# An antibody Fv against an Eisenbergiella DNA helicase

The surface this antibody covers is a patch of short strands and connecting loops, where lysines and other charged residues mingle with small and hydrophobic ones. It belongs to a DNA helicase from Eisenbergiella, and the sequence shown may be just one domain of that protein.

Target: MIREIKQIVENYINNRNMASLVIGTYDGKYIVTDKQKMKIPMSCVAGNLLSSLKIGDRVYLFQNDGGADFYLLEIIGLPAVLEERKP

Starting heavy and light variable domains: VH: EVQLVQSGAEVKKPGESLNISCKASGYIFDNLNIAWVRQLPGKGLEWMGIINVEESQTRYSPSFQGQVTISADKSISTAYLQWRSLKASDSAVYYCARFDFAYYYFDLWGRGTLVTVSS VL: QSVLTQPPSVSGAPGQRVTISCAGSSSLVGKILLFYWYQQLPGTAPKLLIYGDDERPSGVPDRFSGSKSGTSASLAITGLQAEDEADYYCQSYLLEPKLRIVFGTGTKVTVL

Here is the predicted structure of the unmutated complex.
């Protein structure tokens, strides 16, 4: 009973293409995901940090429901807040 | 089958410039990442930097930043390693190798280019 | 100090087992890493021997095996043969703050 219910829930969740956090590495042309090793084209990725990407950068992406669009949330190790607070 | 074909051995004097090449020949899908690796005489392997050949995106090892220039010509699937002014300490074998960003390793190596810098 | 330290040399008689350590520095503690091994025969380019800690590419004999413990890796060669006389390098990577590809210091294997 419990195992069967867990299986039904897992199948339902997997089939919904739910929004998720994706980790990957920018190879100079694509973001290569850690899981499944998918090559995400940069045309599918939005965000303010895109121009800051350099080959080898590690990133967090937010994958929207439907799985077709991604947002660059963070370049890992890059400061989120600019230090320029001076006049 | 893909091969990395490197330019021939070089004998140079200190202060001279040099450009060595690494051409990928054979079957290539797209998206070629080439790294340069130095091996000093009797020493180990040192990663110098990497380039995405199609987009000309580069990253240098901190030890080599500003010491060499890595570039590419995507129309002929070729990466280059360049010095403006060679030093005797640049005498080494220089390998190019294809890097896999899915698993972070080198799956294909050139035969190496011997560079000798002596007065 | 090197990030990945290997013994300078190891030796064994034909048929024996030798092991090559690849000791990660303290800077690797807490990082999730994969290790790779390359064989460099005298006068030749390196060749991939082991990937992903313990996987063999097609064409690599099963007498070569890799393993990992924490931040260290090990390559074992069983049934040592004369053609195994070469230099062996481990390799890993650092991703933060930026990509660094790191080779071990190298080990010369001598067949007695």
């Amino acid at each position: 009973m419990i195992r069967e219910i867990k299986q039904i829930v897992e199948n339902y969740i997997n089939n919904r293409n739910m929004a998720s956090l994706v980790i990957g590495t920018y190879d100079g042309k694509y973001i290569v995901t850690d899981k499944q090793k998918m090559k995400i084209p940069m045309s599918c990725v939005a965000g303010n940090l895109l121009s800051s990407l350099k080959i080898g950068d590690r990133v967090y992406l937010f994958q929207n429901d439907g799985g077709a669009d991604f947002y660059l949330l963070e370049i890992i190790g890059l400061p989120a807040v600019l230090e320029e607070r001076k006049p | 089958e893909v091969q990395l074909v490197q330019s021939g051995a070089e004998v140079k004097k200190p202060g001279e410039s040099l450009n060595i090449s690494c051409k990928a020949s054979g079957y290539i899908f797209d998206n070629l990442n080439i790294a340069w690796v130095r091996q000093l005489p009797g020493k180990g392997l040192e990663w110098m930097g990497i380039i995405n050949v199609e987009e000309s995106q580069t990253r240098y090892s901190p030890s080599f930043q500003g010491q060499v220039t890595i570039s590419a010509d995507k129309s002929i699937s070729t990466a280059y390693l360049q010095w403006r002014s060679l030093k005797a300490s640049d005498s080494a074998v220089y390998y190019c190798a294809r890097f896999d960003f899915a698993y972070y390793y080198f799956d294909l190596w050139g035969r190496g280019t011997l560079v000798t810098v002596s007065s | 100090q090197s990030v990945l330290t290997q013994p300078p040399s190891v030796s064994g008689a034909p048929g024996q087992r030798v092991t090559i350590s690849c000791a990660g520095s303290s800077s690797l503690v807490g990082k999730i890493l994969l290790f790779y091994w390359y064989q460099q025969l005298p006068g030749t380019a390196p060749k991939l021997l082991i990937y992903g800690d313990d996987e063999r590419p097609s064409g690599v004999p099963d007498r070569f095996s890799g393993s990992k413990s924490g931040t260290s890796a090990s390559l074992a060669i069983t049934g040592l043969q004369a053609e195994d006389e070469a230099d062996y390098y481990c390799q890993s990577y650092l991703l933060e703050p930026k990509l660094r590809i790191v080779f071990g210091t190298g080990t010369k294997v001598t067949v007695l």

Numbering is sequential along each chain, with no antibody scheme applied. Every structure here, and the effect of every swap, is computed rather than measured. Each round is built on and compared with the working design, the best so far.

## Round 1: heavy Q57D, heavy Y104F, light K98G

Heavy Q57, in CDR-H2, rests against target G28, and heavy Y104, in CDR-H3, lies on target T25 and hydrogen-bonds to it. Light K98, in CDR-L3, has no steady contact. Against the target, the three swaps make for a better predicted binder, and all are carried forward.

Heavy D57 now touches target G28, K54 and I55 and hydrogen-bonds to the I55 backbone, while the backbone of heavy T58 bonds to target K54. Heavy F104 stays on target T25 without the hydrogen bond, and light G98 grazes target G56. Heavy R59 comes near the like-charged target R85. A closer CDR-H2 fit may help, but this round cannot apportion credit.

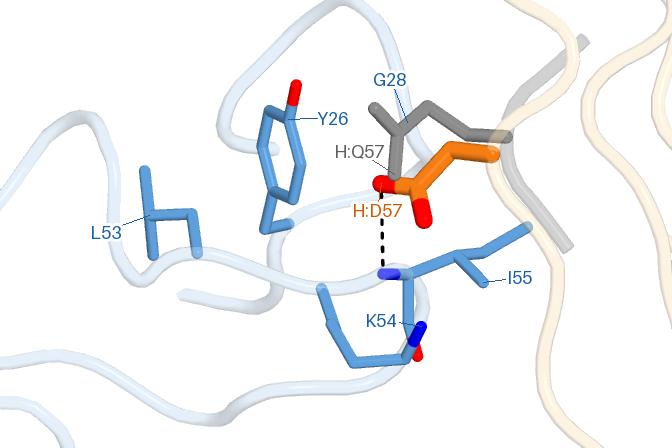
Heavy Q57D beside target G28, K54 and I55, with the old side chain gray, the new one orange and target residues blue. Each close-up shows one of several predicted models, with close polar atoms joined by dashes; the text goes by what most predictions agree on, which may be fewer bonds.

## Round 2: heavy F104Y

Heavy F104 lies against target T25, and this swap restores its hydroxyl. With F104Y, predicted affinity falls sharply.

No reliable pose emerges. Phenylalanine is favored in this background, perhaps because the adjusted interface accommodates a hydroxyl poorly, although the starting design used one.

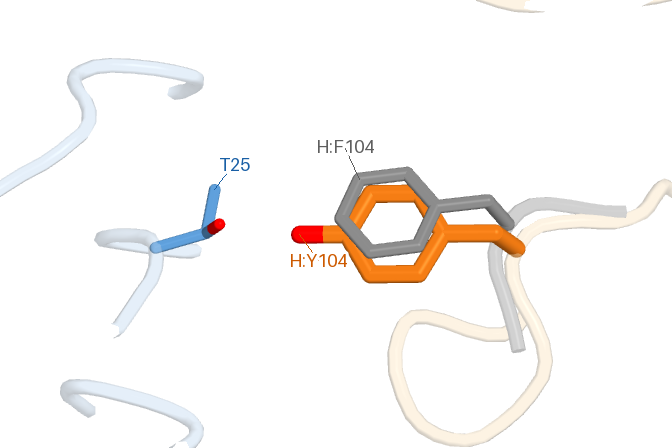
Heavy F104Y overlaid on the working design's pose, near target T25.

## Round 3: heavy F101W, light L95K, light L99Y

Heavy F101, in CDR-H3, nestles among target T25, D27, I55 and G56. In CDR-L3, light L95 touches target R58, and light L99 meets target G56, with a hydrogen bond between their backbones. The predicted effect of these swaps is much weaker binding.

The complex cannot be placed with confidence. Larger rings could crowd the site, and lysine could repel target R58, but neither cause is isolated.

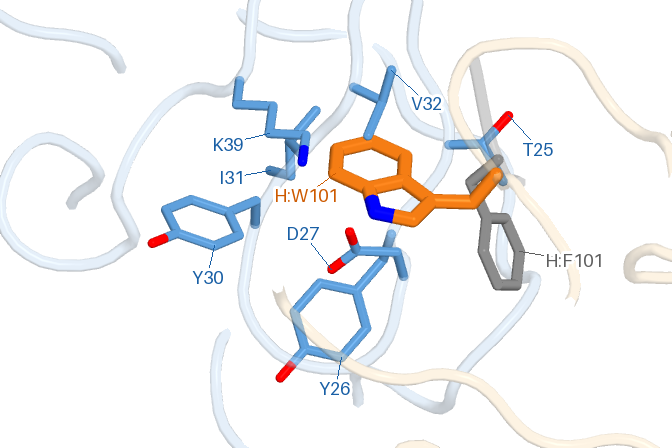
Heavy F101W overlaid on the working design's pose, among target T25, D27, V32 and K39.

## Round 4: heavy D57N, heavy F104Y, light P97V

Heavy D57 holds the target I55 backbone, heavy F104 covers target T25, and light P97, in CDR-L3, brushes target D57 and I76. This combination makes for a far worse predicted binder.

Its pose is uncertain. Heavy F104Y alone is similarly costly, so little can be concluded about the other swaps.

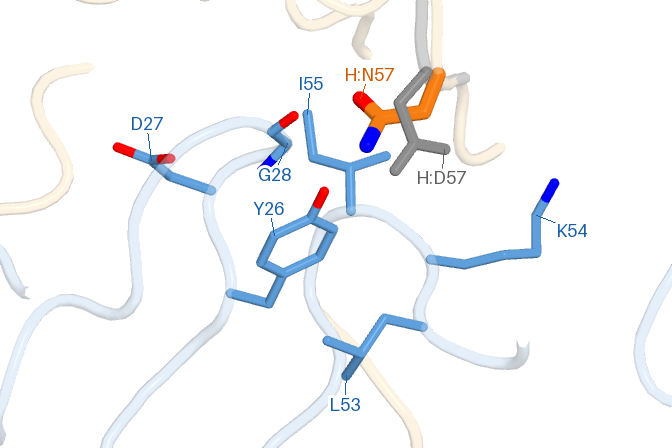
Heavy D57N overlaid on the working design's pose, beside target G28, K54 and I55.

## Round 5: heavy D30V

Heavy D30, in CDR-H1, has no steady contact in the working design, though it pairs with target K29 in the starting complex. With D30V, modelled affinity drops steeply.

No dependable pose remains. The working design's contacts do not explain this, but the acid may offer general attraction to nearby target lysines.

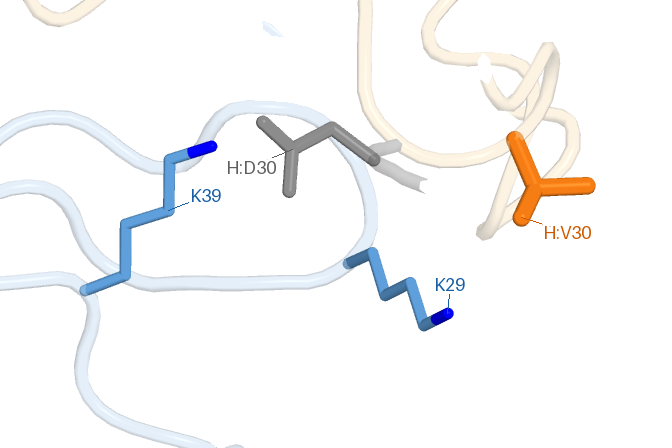
Heavy D30V overlaid on the working design's pose, near target K29 and K39.

## Round 6: heavy T58K

Heavy T58, in CDR-H2, hydrogen-bonds to target K54 through its backbone. Binding is expected to get neither stronger nor weaker, and the working design stands.

Lysine keeps the same bond, presumably because a main-chain contact asks little of the side chain.

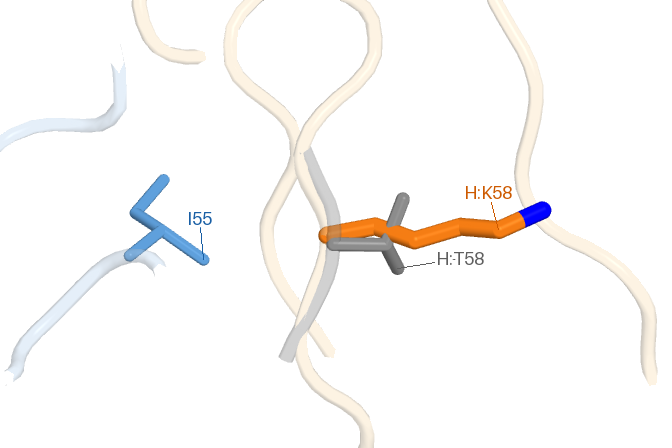
Heavy T58K near target I55.

## Round 7: heavy N31E

Heavy N31, in CDR-H1, hydrogen-bonds to target D27 and leans on target K29 and Y30. Against the target, N31E makes for a much worse binder in the prediction.

The pose becomes unreliable. An amide can donate a hydrogen bond to aspartate, whereas ionized glutamate cannot and probably repels it.

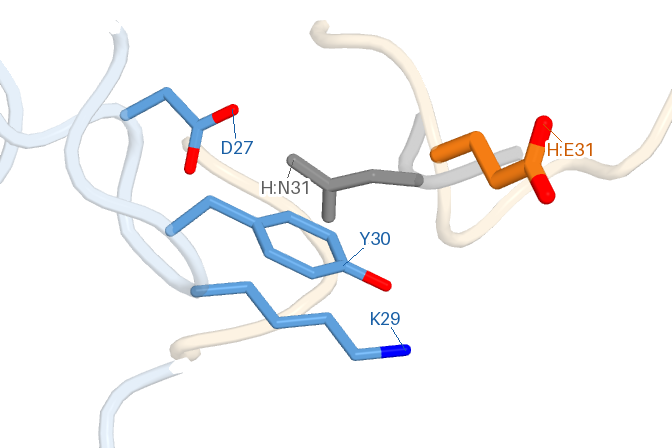
Heavy N31E overlaid on the working design's pose, with target D27, K29 and Y30.

## Round 8: heavy F104G

This swap removes the heavy F104 ring from target T25. With glycine there, computed affinity falls a long way.

No convincing pose appears. Lost packing and a more flexible CDR-H3 are plausible causes. Together with round 2, this suggests a preference for a ring without a polar tip.

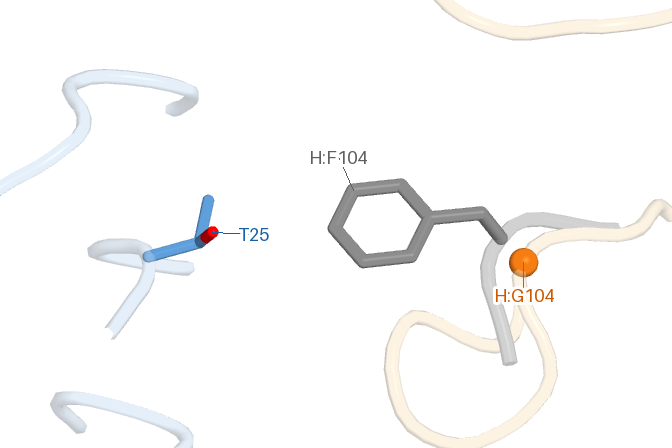
Heavy F104G overlaid on the working design's pose, near target T25.

## Round 9: heavy F101D

Heavy F101 spans target T25, D27, I55 and G56. The expected effect of F101D is that binding gets far weaker.

The binder has no settled placement. Aspartate probably both gives up hydrophobic contact and brings a like charge close to target D27.

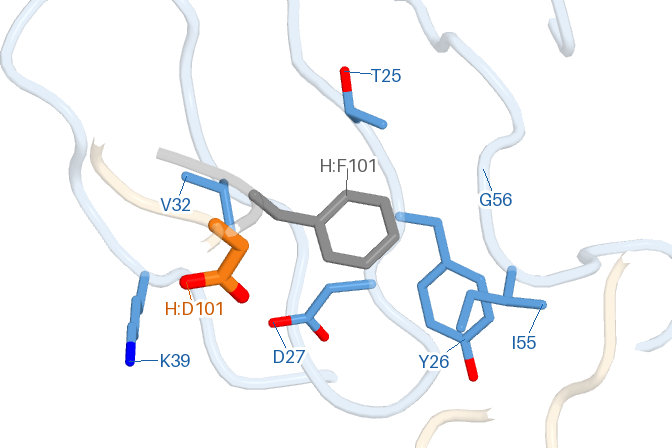
Heavy F101D overlaid on the working design's pose, among target T25, D27, I55 and G56.

## Round 10: light I32L

Light I32, in CDR-L1, makes no consistent contact with the target. I32L makes for a markedly worse predicted binder.

The pose is doubtful, and the contacts offer no explanation. Isoleucine's branching may help shape the loop.

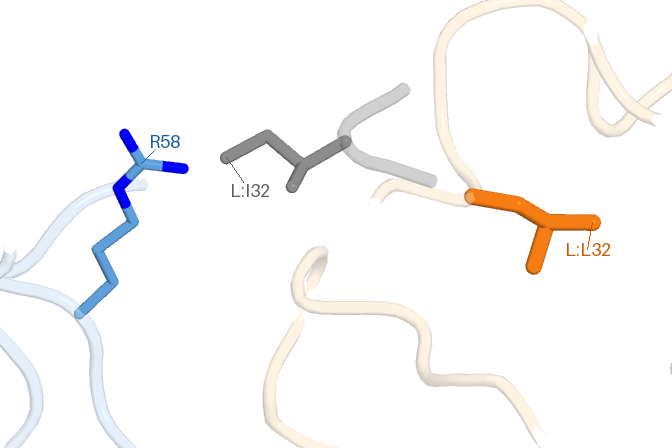
Light I32L overlaid on the working design's pose, near target R58.

## Round 11: heavy N31D

Heavy N31 bonds to target D27, and aspartate keeps its size while changing its charge. With N31D, predicted affinity falls heavily.

Again there is no reliable pose. Since acids of both lengths fare badly, charge or the lost hydrogen-bond donor is a likelier cause than size.

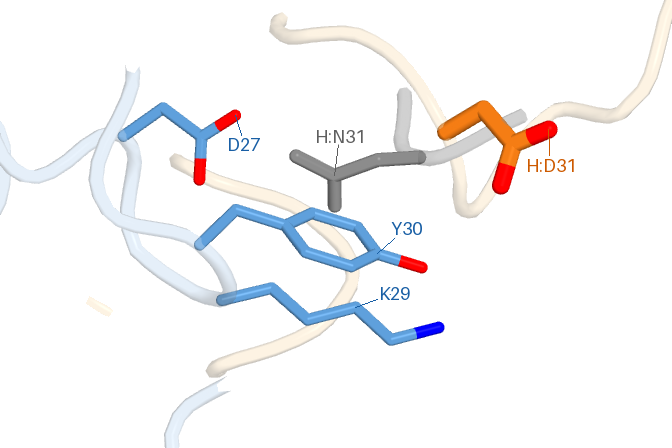
Heavy N31D overlaid on the working design's pose, with target D27, K29 and Y30.

## Round 12: heavy D57T

Heavy D57 touches target G28, K54 and I55 and bonds to the I55 backbone. The predicted effect of D57T is weaker binding.

Threonine retains only the packing against target I55, and neighboring heavy T58 loses its bond to target K54. Aspartate, well suited to accepting a backbone hydrogen bond, appears to hold this stretch of CDR-H2 against the target.

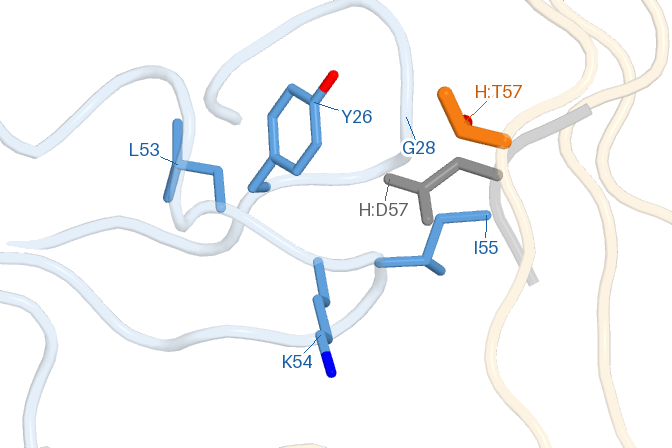
Heavy D57T beside target G28, K54 and I55.

## Round 13: heavy F29D

Heavy F29, in CDR-H1, has no steady partner on the target. F29D makes for a better predicted binder and joins the working design.

The new aspartate forms a salt bridge with target K39. Complementing that lysine is a plausible source of the gain.

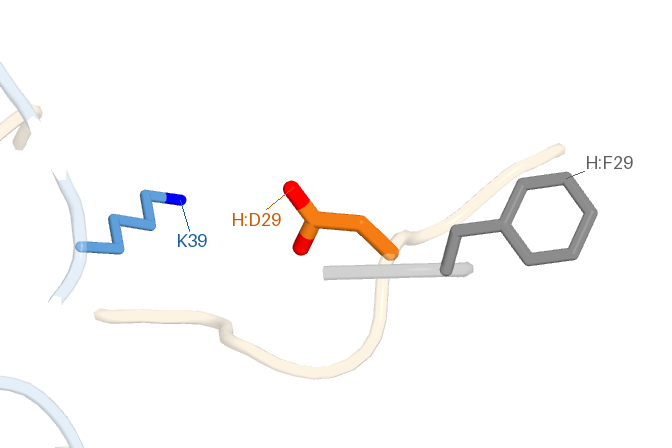
Heavy F29D with target K39.

## Round 14: heavy N33F

Heavy N33, in CDR-H1, only skims target D27 and I55. With N33F, modelled affinity falls sharply.

The ring presses against both residues, and light L33 and Y93 gain contacts around target G56 and R58. However, heavy D30 loses a backbone bond to target K29, and heavy N52 and E55 no longer pack against target G28. The added bulk seems to lever the heavy loops out of place.

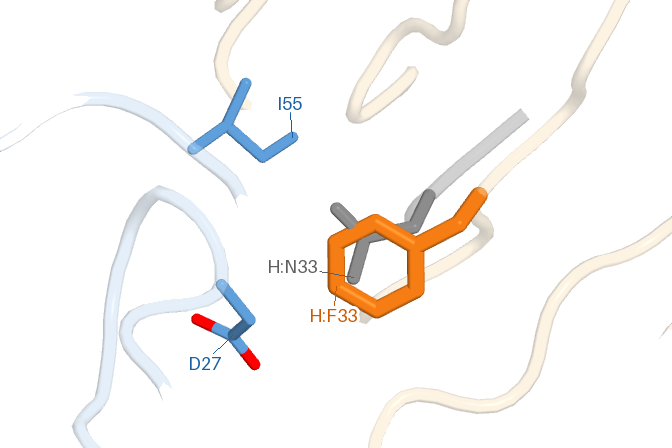
Heavy N33F with target D27 and I55.

## Round 15: heavy E55M, heavy D57V, heavy F101R

Heavy E55, in CDR-H2, lies against target G28 and K29. Heavy D57 holds the target I55 backbone, and heavy F101 covers target T25, D27, I55 and G56. The expected effect of the three swaps is much weaker binding.

The antibody adopts a different pose. Heavy M55 grazes target M18, heavy V57 grazes target D65, and heavy R101 bonds to the target G67 backbone. Several original contacts change at once, so no single swap can be blamed.

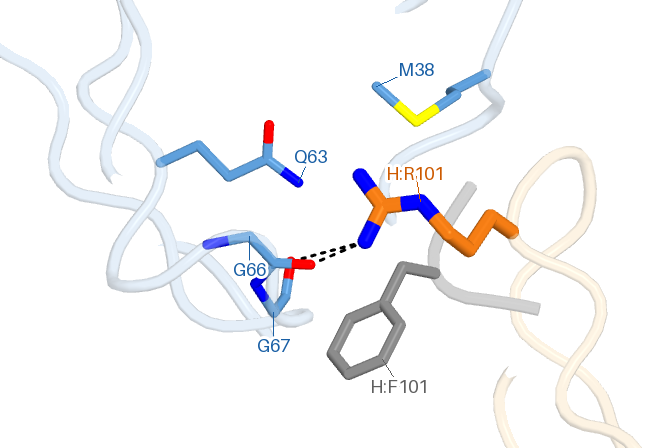
Heavy F101R near target M38, Q63, G66 and G67, with the old binder overlaid on the new pose.

## Round 16: light L95F

Light L95, in CDR-L3, touches target R58. Against the target, L95F makes for a better predicted binder, and the swap is kept.

Phenylalanine reaches target T25 as well as R58. Heavy R59 gains contact with target G56 as heavy F101 loses it, and light P97 settles on target G77 while light E96 leaves target I76. A broad aromatic face probably suits the neighboring arginine and covers more surface than leucine.

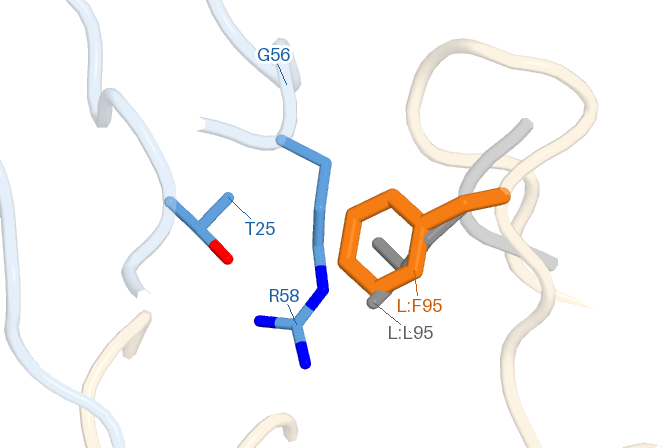
Light L95F with target T25, G56 and R58.

## Round 17: heavy E55Y

Heavy E55 rests on target G28 and K29. With E55Y, predicted affinity stays about where it was, and the swap is not adopted.

Tyrosine touches only target K29, while heavy E54 gains packing and a salt bridge with that lysine. The gains and losses may cancel.

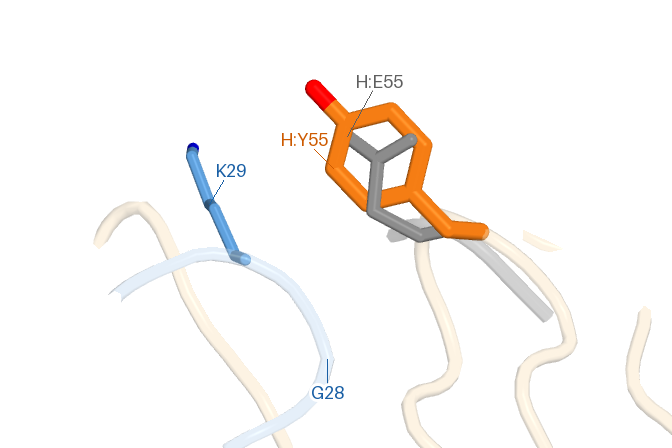
Heavy E55Y with target G28 and K29.

## The resulting design

The best design carries heavy F29D, Q57D and Y104F with light L95F and K98G. It is predicted to bind far better than the start, with a confidently modelled interface.

Final sequences: VH: EVQLVQSGAEVKKPGESLNISCKASGYIDDNLNIAWVRQLPGKGLEWMGIINVEESDTRYSPSFQGQVTISADKSISTAYLQWRSLKASDSAVYYCARFDFAYFYFDLWGRGTLVTVSS VL: QSVLTQPPSVSGAPGQRVTISCAGSSSLVGKILLFYWYQQLPGTAPKLLIYGDDERPSGVPDRFSGSKSGTSASLAITGLQAEDEADYYCQSYLFEPGLRIVFGTGTKVTVL

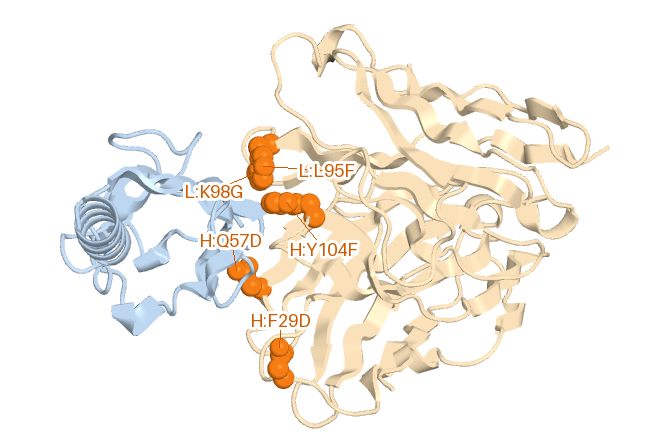
The final complex, with the target pale blue, the binder pale orange and side chains that differ from the start as orange spheres.

## What this target asks of a binder

The predictions favor phenylalanines around target T25: heavy F101, which also reaches target D27, V32 and I55; heavy F104; and light F95, which extends to target R58.

Around these rings they favor well-matched polar groups. Heavy N31 supplies a neutral amide for target D27, heavy D57 engages the target I55 backbone, and heavy R59 pairs with target D57 in both the starting and final complexes. Acids suit heavy 29 and 30, near target K39 and K29, although the K39 bridge is not among the final model's steady contacts. Backbone bonds from heavy 58, heavy 102 and light 99 hold target K54, K37 and G56, respectively.

Heavy 55 and 58 tolerate the swaps tried there alone. The predictions argue against acids at heavy 31 or 101, a bulky ring at heavy 33, threonine at heavy 57, and tyrosine or glycine at heavy 104. They also favor keeping light I32, even though it has no steady contact with the target.